Side-chain swaps in a minibinder against a PIN family toxin

A tryptophan on a short stretch of helix, followed by a glycine-rich loop, is the most distinctive residue of the site considered here. The target is a putative PIN family toxin from an Actinomycetota toxin-antitoxin system, and the binder is a helical minibinder of 81 residues. All structures and outcomes come from computation, not from experiment.

Target sequence: MISAVLDTNTTVSGVGWGGTPGALLDATLAGHCEIVTSPALLDELRRVLSYPKLQAVIGDADELIELLALAAVVVAPTETVELARDPDDDRLIEAALGANADVIVTGDQDLLSLGHIDEIQVLTPREFLEALRPDS

Starting binder sequence: SPELVEKYQEKAEEMFEIIKDLIEEYGGNMDGLSAENFLEAGAYQIELAMKAEGATEEDLEIIREKIEEMKEYVKELLAAQ

This is the structural model for those sequences.
């Protein structure tokens, strides 16, 4: 089972525009992957989901956060990093390192250009979903 | 399927309106949400949803063309900031 940390763009877009709301949560609940998150990433997501136009599309932010807390592995990273140009990306890396996740899922070209961080691959959402599918 | 294309054109426009507000209100970034990265991730999610509902390659191409127009507009809006 592959474990991944998702950036906020991927989480929000998947819930809002992935057809069935919470398609990534559905994949996690079905056991196709393990989603890793952290208190810092959940706080970030809660702030973003408090934006009224997103609430109109996605619904109650508290309900989504509760589902993630039940379905995802929540880690509290013990070390901080200063590896990314954007400090918000450091929170993503910290969660992945803290859980020894297999993948960071992001569309951020600065992170993607790294290719990997230690043993952790940096993949786009498309690459990640392709990695979840067995051949044929 | 004209109905499937119409449905997802509406969803793409909904996403685009949110992205325009993100640029106007916050300069293109709000916490971990970025106008360009959100558009890229959302475009892919729309394609996945369309495929799951049986979209043909022709259906997908119509949506891809609309998304490319949105990407160009987002670049222009960000450049104007």
């Amino acid at each position: 089972m592959i474990s991944a940390v998702l950036d906020t763009n991927t989480t929000v877009s998947g819930v809002g525009w992935g057809g069935t709301p919470g398609a990534l949560l559905d994949a996690t609940l079905a056991g196709h992957c393990e989603i890793v998150t952290s208190p810092a990433l959940l706080d970030e997501l809660r702030r973003v989901l408090s934006y009224p136009k997103l609430q109109a599309v996605i619904g109650d932010a508290d309900e989504l956060i509760e589902l993630l807390a039940l379905a995802a592995v929540v880690v509290a990273p013990t070390e901080t990093v200063e590896l990314a140009r954007d400090p918000d990306d450091d929170r993503l890396i910290e969660a992945a390192l803290g859980a020894n996740a297999d993948v960071i899922v992001t569309g951020d070209q600065d992170l993607l250009s790294l290719g990997h961080i230690d043993e952790i691959q940096v993949l786009t959402p498309r690459e990640f979903l392709e990695a979840l599918r067995p051949d044929s | 399927s004209p109905e499937l294309v119409e449905k997802y054109q509406e969803k793409a426009e909904e996403m685009f309106e949110i992205i325009k507000d993100l640029i106007e209100e916050y300069g293109g970034n709000m916490d971990g949400l970025s106008a360009e990265n959100f558009l890229e991730a959302g475009a892919y999610q729309i394609e996945l949803a369309m495929k799951a509902e049986g979209a043909t390659e022709e259906d997908l191409e119509i949506i891809r063309e609309k998304i490319e127009e949105m990407k160009e507009y987002v670049k222009e809006l960000l450049a104007a900031q």

Every swap is in the binder. Each mutant is made from the running best, initially the starting design, and is compared with it.

(1) In p.Tyr26Trp + p.Ala49Val, the residues replaced are Tyr26 in helix 1, which lies against target Tyr51, and Ala49 in helix 2, which meets target Gly18. The mutant's predicted binding is greatly diminished. It cannot be placed reliably on the target, so its contacts are unknown. Both swaps add bulk, and either may crowd a close fit. The starting design is retained.

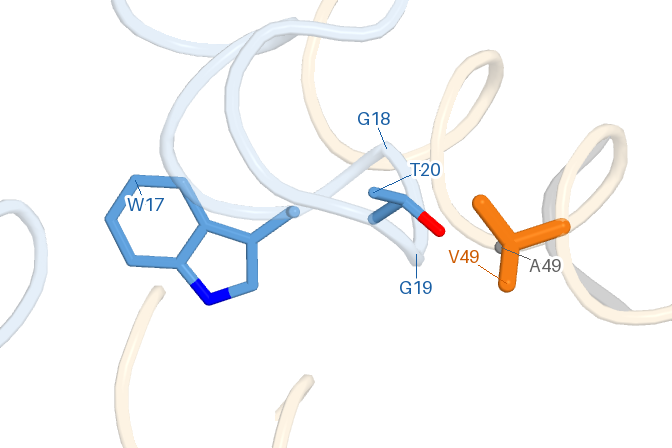
Swap p.Ala49Val laid onto the earlier design's pose, with the old side chain gray, the new one orange, and target Trp17, Gly18, Gly19 and Thr20 blue. These views use one predicted model apiece and draw its polar contacts as dashes; the text goes by what most predictions agree on, which may be fewer bonds.

(2) Mutant p.Asp21Arg + p.Asp31Phe replaces two aspartates that form salt bridges, Asp21 in helix 1 with target Lys53 and Asp31 in the following loop with target Arg47. As a result of these swaps, predicted affinity falls, and neither is kept. No dependable binding geometry emerges. Arginine would face a like charge and phenylalanine offers no charge at all, so lost ion pairing is a plausible cause.

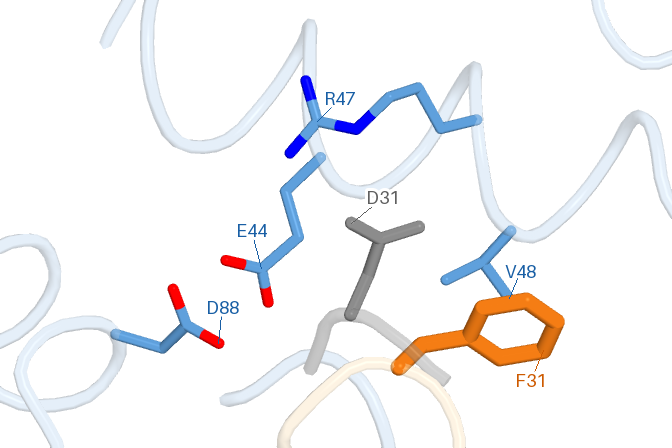
Swap p.Asp31Phe laid onto the earlier design's pose, with target Glu44, Arg47, Val48 and Asp88.

(3) Mutant p.Glu14Arg + p.Asp21Gln alters helix 1, where Glu14 hydrogen-bonds to target Trp17 and touches target Val57, and Asp21 pairs with target Lys53. In this variant the modelled interaction is weakened, and the running best stands. The new contacts are uncertain, but arginine cannot accept a hydrogen bond from an indole as a carboxylate can, and glutamine cannot form a salt bridge. Either loss could matter.

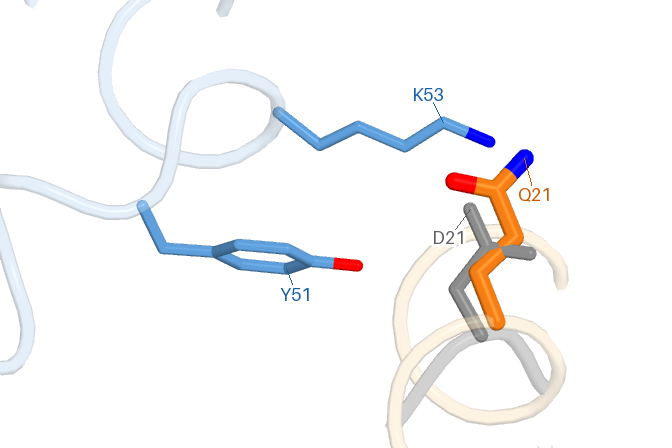
Swap p.Asp21Gln superimposed on the earlier design's pose, with target Tyr51 and Lys53.

(4) In p.Ala12Phe + p.Gln45Met, Ala12 of helix 1 starts with no persistent target contact, while Gln45 of helix 2 rests on target Ser13 and Gly14. The computed change in binding is negligible, and the swaps are not adopted. Phe12 likewise finds no steady partner, and Met45 meets the same residues as the glutamine, suggesting that the amide is dispensable. Elsewhere, binder Lys11 and Glu14 lose their hydrogen bonds to target Trp17.

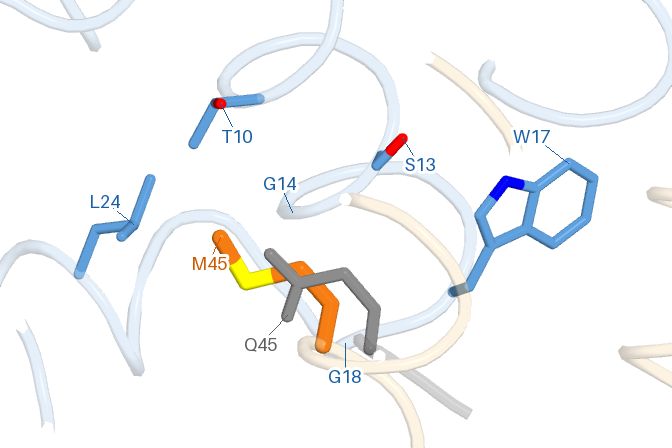
Swap p.Gln45Met among target Thr10, Ser13, Gly14, Trp17, Gly18 and Leu24.

(5) Mutant p.Glu14Arg + p.Leu22Arg + p.Phe38Tyr changes Glu14, a partner of target Trp17, and Leu22 in helix 1, which only grazes target Tyr51. Phe38 in helix 2 nestles among target Asn9, Val12, Ser13 and Trp17. Predicted binding is sharply diminished, and the mutant is discarded without a credible model of its complex. Burying a hydroxyl at position 38 may be costly, although p.Glu14Arg has already appeared in a poorer mutant.

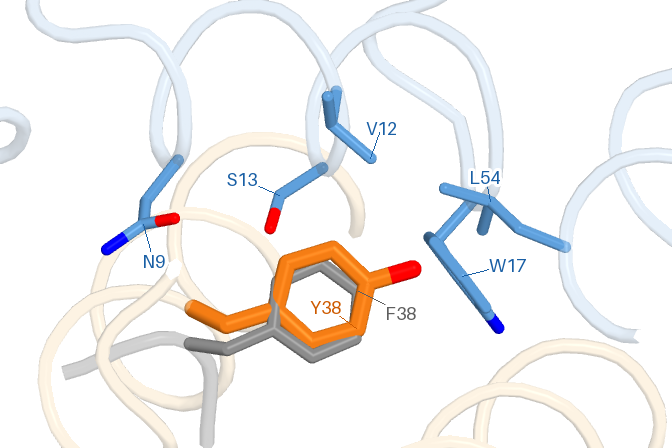
Swap p.Phe38Tyr with target Asn9, Val12, Ser13, Trp17 and Leu54.

(6) Mutant p.Glu14Asp + p.Gln45Tyr shortens the acid that reaches target Trp17 and enlarges the residue lying on target Ser13 and Gly14. As a result, affinity is expected to drop, and the running best is unchanged. The binding mode is unresolved. Aspartate may fall short of the indole, or tyrosine may be too large to sit against the target helix.

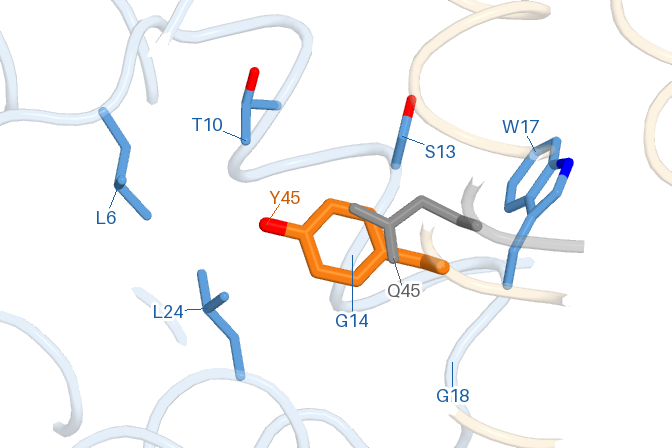
Swap p.Gln45Tyr near target Thr10, Ser13, Gly14, Trp17 and Leu24.

(7) Mutant p.Phe38Tyr + p.Tyr44Phe adds a hydroxyl to the ring beside target Val12 and Trp17, and removes one from Tyr44 in helix 2, which covers target Pro125, Arg126 and Leu129. In this variant the predicted interaction is weakened, so both swaps are dropped. No trustworthy contacts are available. Tyr38 has now featured in two poorer mutants, which hints that its surroundings prefer an apolar ring, though neither mutant isolates it.

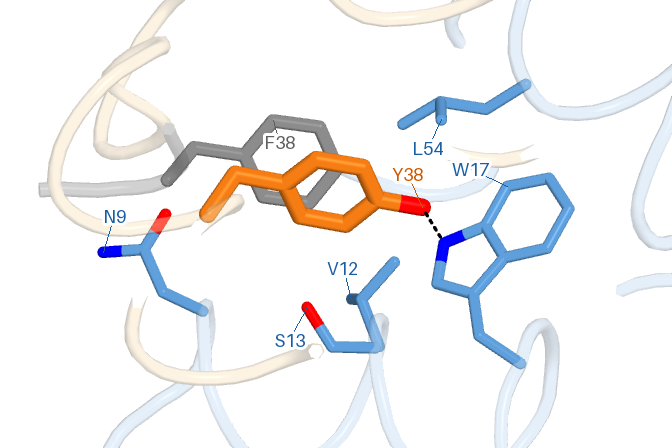
Swap p.Phe38Tyr surrounded by target Asn9, Val12, Ser13, Trp17 and Leu54.

(8) Mutant p.Gln45Glu + p.Leu48Tyr changes adjacent turns of helix 2, where Gln45 meets target Ser13 and Gly14, and Leu48 meets target Leu129. Computed binding shows essentially no change, and the starting design remains the running best. Glu45 hydrogen-bonds to the backbone of target Ala23, while Tyr48 lies on target Gly22 and Ala23 and bonds to target Asp26. Binder Lys11 and Glu14 again lose their hydrogen bonds to target Trp17, so gains and losses may cancel.

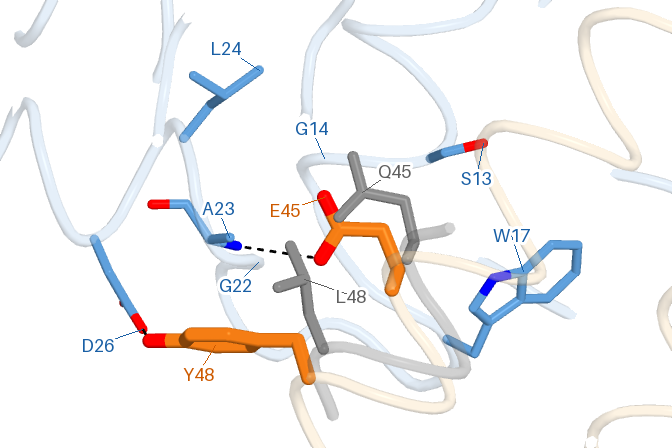
Swaps p.Gln45Glu + p.Leu48Tyr with target Ser13, Gly14, Gly22, Ala23 and Asp26.

(9) Mutant p.Tyr26Phe + p.Tyr44Asp replaces the tyrosine against target Tyr51 and the one over target Pro125, Arg126 and Leu129. Predicted binding is enhanced, and this mutant becomes the running best. Phe26 keeps the contact with target Tyr51. Asp44 forms a salt bridge with target Arg126 and hydrogen-bonds to its backbone and to target Thr124, while binder Asn37 gains hydrogen bonds to target Asp7 and Gly107. A short carboxylate plausibly suits a spot offering both a backbone amide and a positive charge, but its share cannot be separated from that of Phe26.

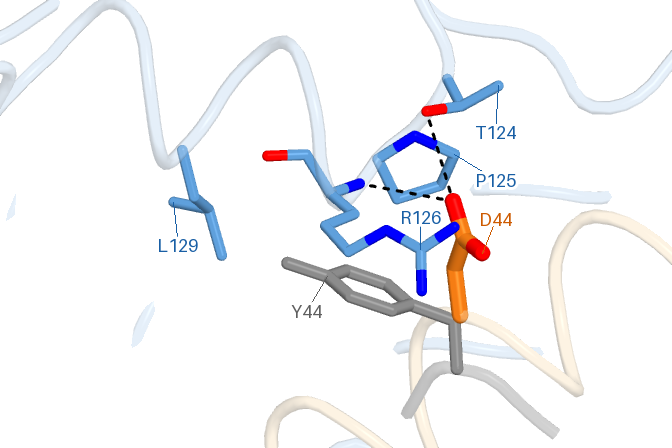
Swap p.Tyr44Asp with target Thr124, Pro125, Arg126 and Leu129.

(10) In p.Asn37His + p.Asp44His, both sites lie in helix 2. Asn37 hydrogen-bonds to target Asp7 and the backbone of target Gly107 and Asp108, and Asp44 engages target Thr124 and Arg126. As a result of the swaps, predicted affinity falls steeply, and neither is carried forward. The complex cannot be modelled with confidence. Histidine at 44 would forfeit the salt bridge, and a rigid ring at 37 may fit poorly against the target loop.

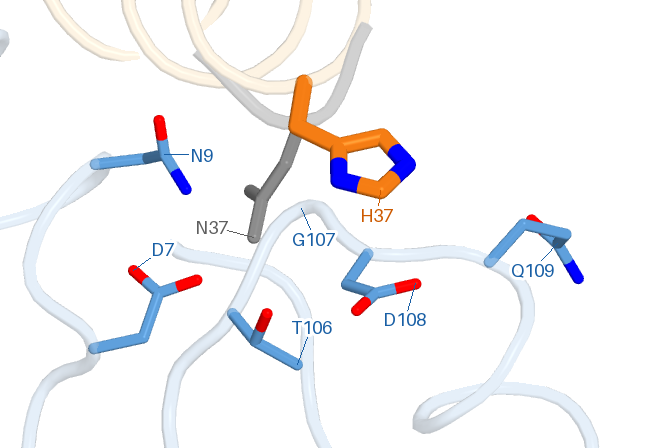
Swap p.Asn37His beside target Asp7, Asn9, Gly107 and Asp108.

(11) Mutant p.Ser34Asn + p.Asn37Met + p.Leu48Phe alters loop residue Ser34, whose backbone bonds to target Asn9, along with Asn37, bonded to target Asp7, Gly107 and Asp108, and Leu48, now touching target Pro125 and Leu129. In this variant the modelled interaction is strengthened, and all three swaps enter the running best. Asn34 keeps the backbone bond. Met37 gives up the hydrogen bonds but still lies along target Asn9, Gly107 and Asp108, and Phe48 spans target Ala23 and Leu129. Binder Glu25 and Ala41 gain contact with target Tyr51 and Pro125, respectively. Better apolar packing may outweigh the lost polar bonds, though no single swap can be credited.

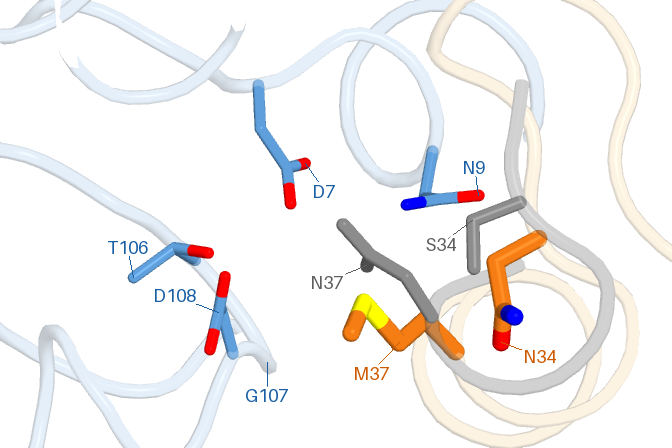
Swaps p.Ser34Asn + p.Asn37Met with target Asp7, Asn9, Thr106, Gly107 and Asp108.

(12) Mutant p.Glu14Ala + p.Phe38Asp + p.Glu47Lys replaces Glu14, which touches target Val57, Phe38, which sits against target Val12 and Trp17, and Glu47 in helix 2, which pairs with target Arg126. The computed change in binding is a large decrease, and the mutant is set aside. Its placement is uncertain. A charge in the largely apolar surroundings of position 38 is a likely liability, as are a lysine facing arginine and the truncation at 14.

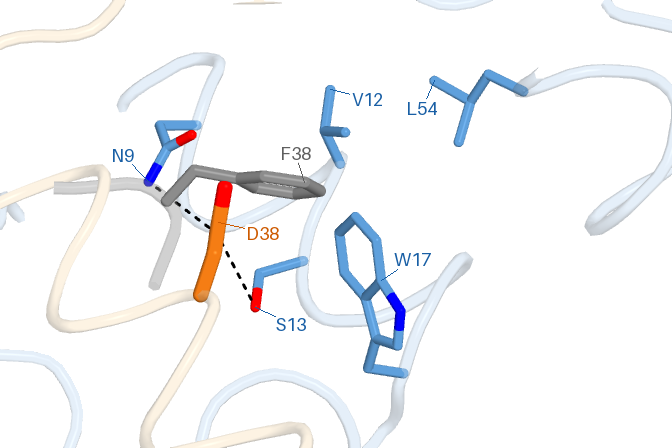
Swap p.Phe38Asp among target Asn9, Val12, Ser13, Trp17 and Leu54.

(13) Mutant p.Met15Trp + p.Asn34Tyr puts aromatic rings in place of Met15, which leans from helix 1 onto target Trp17, and Asn34, whose backbone bonds to target Asn9. Predicted binding is greatly diminished, and the running best stands. No reliable complex is obtained. Tryptophan may not fit where flexible methionine does, and tyrosine may disturb a loop that accepts the smaller serine and asparagine.

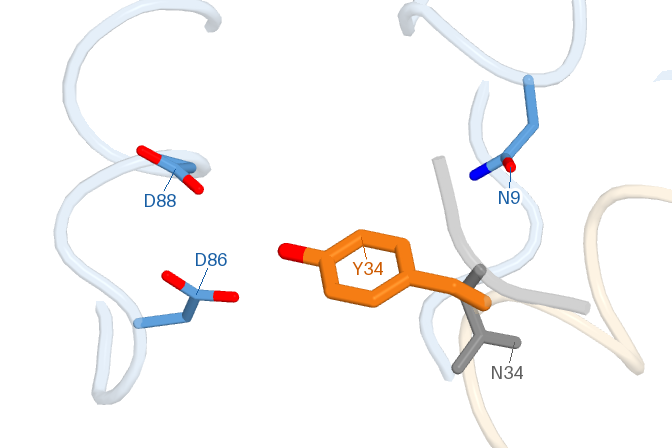
Swap p.Asn34Tyr laid onto the earlier design's pose, with target Asn9, Asp86 and Asp88.

(14) Mutant p.Gln45His + p.Glu61Lys replaces Gln45, which rests on target Ser13 and Gly14 and now bonds to the backbone of target Thr10, and Glu61 in helix 3, which has no lasting target contact. As a result, predicted affinity rises, and both swaps join the running best. His45 hydrogen-bonds to target Ser13 and the backbone of target Thr10 and Gly14, and also reaches target Gly18, Leu24 and Leu129. A compact polar ring seems to fill this niche while satisfying its polar groups. Lys61 makes no steady contact, but an indirect contribution is not excluded.

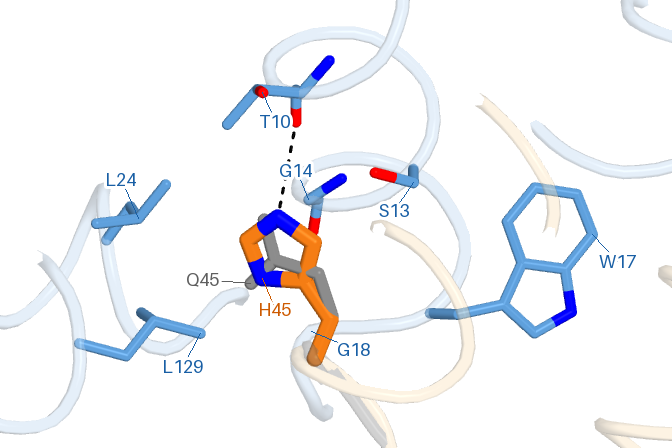
Swap p.Gln45His with target Thr10, Ser13, Gly14, Gly18, Leu24 and Leu129.

(15) Mutant p.Glu14Val + p.Asp44Glu + p.Phe48Tyr changes Glu14, bonded to target Trp17, Asp44, bonded to the backbone of target Arg126, and Phe48, lying on target Ala23, Leu129 and Arg133. In this variant the predicted interaction is weakened, and no swap is kept. Val14 touches only target Val57. Glu44 forms a salt bridge with target Arg126 but lacks the backbone bond. Tyr48 keeps the ring's partners and adds a backbone hydrogen bond to target Arg133, which now has the like charge of binder Lys51 nearby. That repulsion, or the hydrogen bonds lost at 14 and 44, could explain the decline.

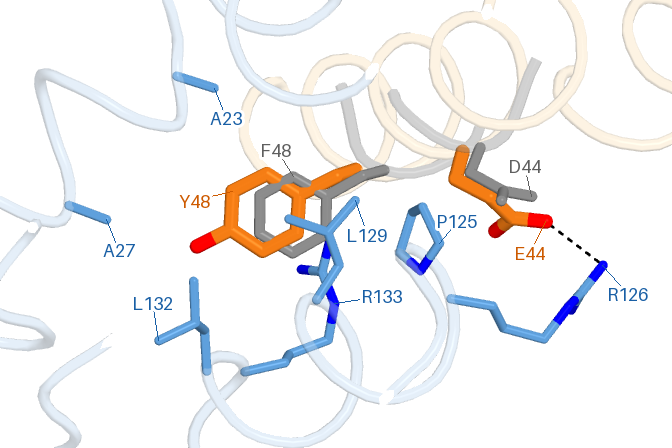
Swaps p.Asp44Glu + p.Phe48Tyr with target Ala23, Pro125, Arg126, Leu129 and Arg133.

(16) Mutant p.Met30Asp + p.Leu33Pro + p.Ala41Leu alters two loop residues, Met30 on target Val48 and Tyr51, and Leu33 on target Asn9, Val12 and Val48. Ala41 in helix 2 faces target Pro125. Computed binding shows a large decrease, and the mutant is dropped with its geometry unresolved. Each swap is suspect: aspartate brings charge to a hydrophobic patch, proline constrains the loop, and leucine may overfill the space at 41.

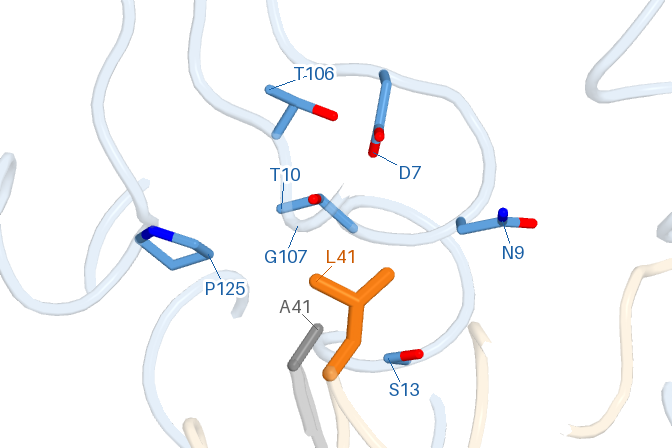
Swap p.Ala41Leu near target Asn9, Thr10, Ser13, Gly107 and Pro125.

(17) Mutant p.Asp31Glu + p.Leu33Ile lengthens the loop acid paired with target Arg47 and shifts the branch point of the residue on target Asn9, Val12 and Val48. Predicted binding is diminished, and the running best is retained. Glu31 keeps the salt bridge and Ile33 adds target Thr8 to its partners, so these contacts do not explain the result. A subtle shift may be responsible, since binder Gly32 and His45 lose hydrogen bonds to target Asn9 and Ser13, respectively.

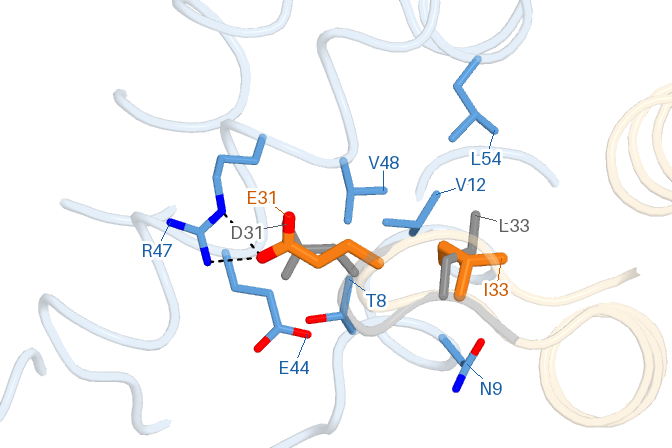
Swaps p.Asp31Glu + p.Leu33Ile with target Thr8, Asn9, Val12, Arg47 and Val48.

(18) Mutant p.Met15Tyr + p.Ala41His replaces the methionine on target Trp17 and the alanine on target Pro125. As a result, affinity is expected to fall sharply, and neither swap is kept. The new contacts cannot be assigned. Every mutant that enlarges position 15 or 41 fares much worse, which is consistent with tight spaces, although other swaps are always present.

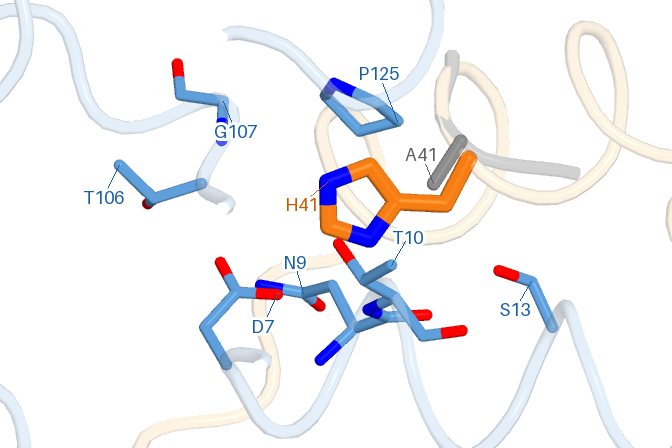
Swap p.Ala41His laid onto the earlier design's pose, with target Asn9, Thr10, Ser13, Gly107 and Pro125.

The best design overall is mutant 14, which is predicted to bind far better than the start and has a confidently modelled interface. It carries p.Tyr26Phe + p.Ser34Asn + p.Asn37Met + p.Tyr44Asp + p.Gln45His + p.Leu48Phe + p.Glu61Lys.

Final binder sequence: SPELVEKYQEKAEEMFEIIKDLIEEFGGNMDGLNAEMFLEAGADHIEFAMKAEGATEEDLKIIREKIEEMKEYVKELLAAQ

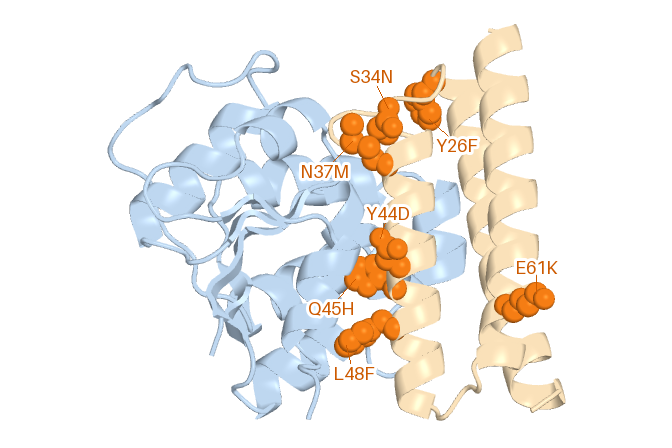
The whole final complex, with the target pale blue, the binder pale orange, and side chains that differ from the start as orange spheres.

The predictions favor a binder that surrounds target Trp17 with hydrophobic side chains, here Met15, Ile18, Phe38 and Ile46, and hydrogen-bonds to it through Glu14. Acids at binder positions 21, 25 and 31 complement target Lys53 and Arg47. Binder Phe26, Met30 and Leu33 cover the patch formed by target Val12, Val48 and Tyr51, while the loop backbone at 32 and 34 bonds to target Asn9. Along helix 2, the favored set is a flexible methionine at 37, a small residue at 41, a short acid at 44 for target Arg126, histidine at 45 against target Ser13 and Gly14, and phenylalanine at 48 over target Ala23 and Leu129.

The predictions disfavor added bulk at binder positions 15 and 41, a hydroxyl or charge at 38, replacement of the acids at 14, 21 and 31, and swaps likely to reshape the loop. Because every mutant combines swaps, each of these single-position preferences remains an inference.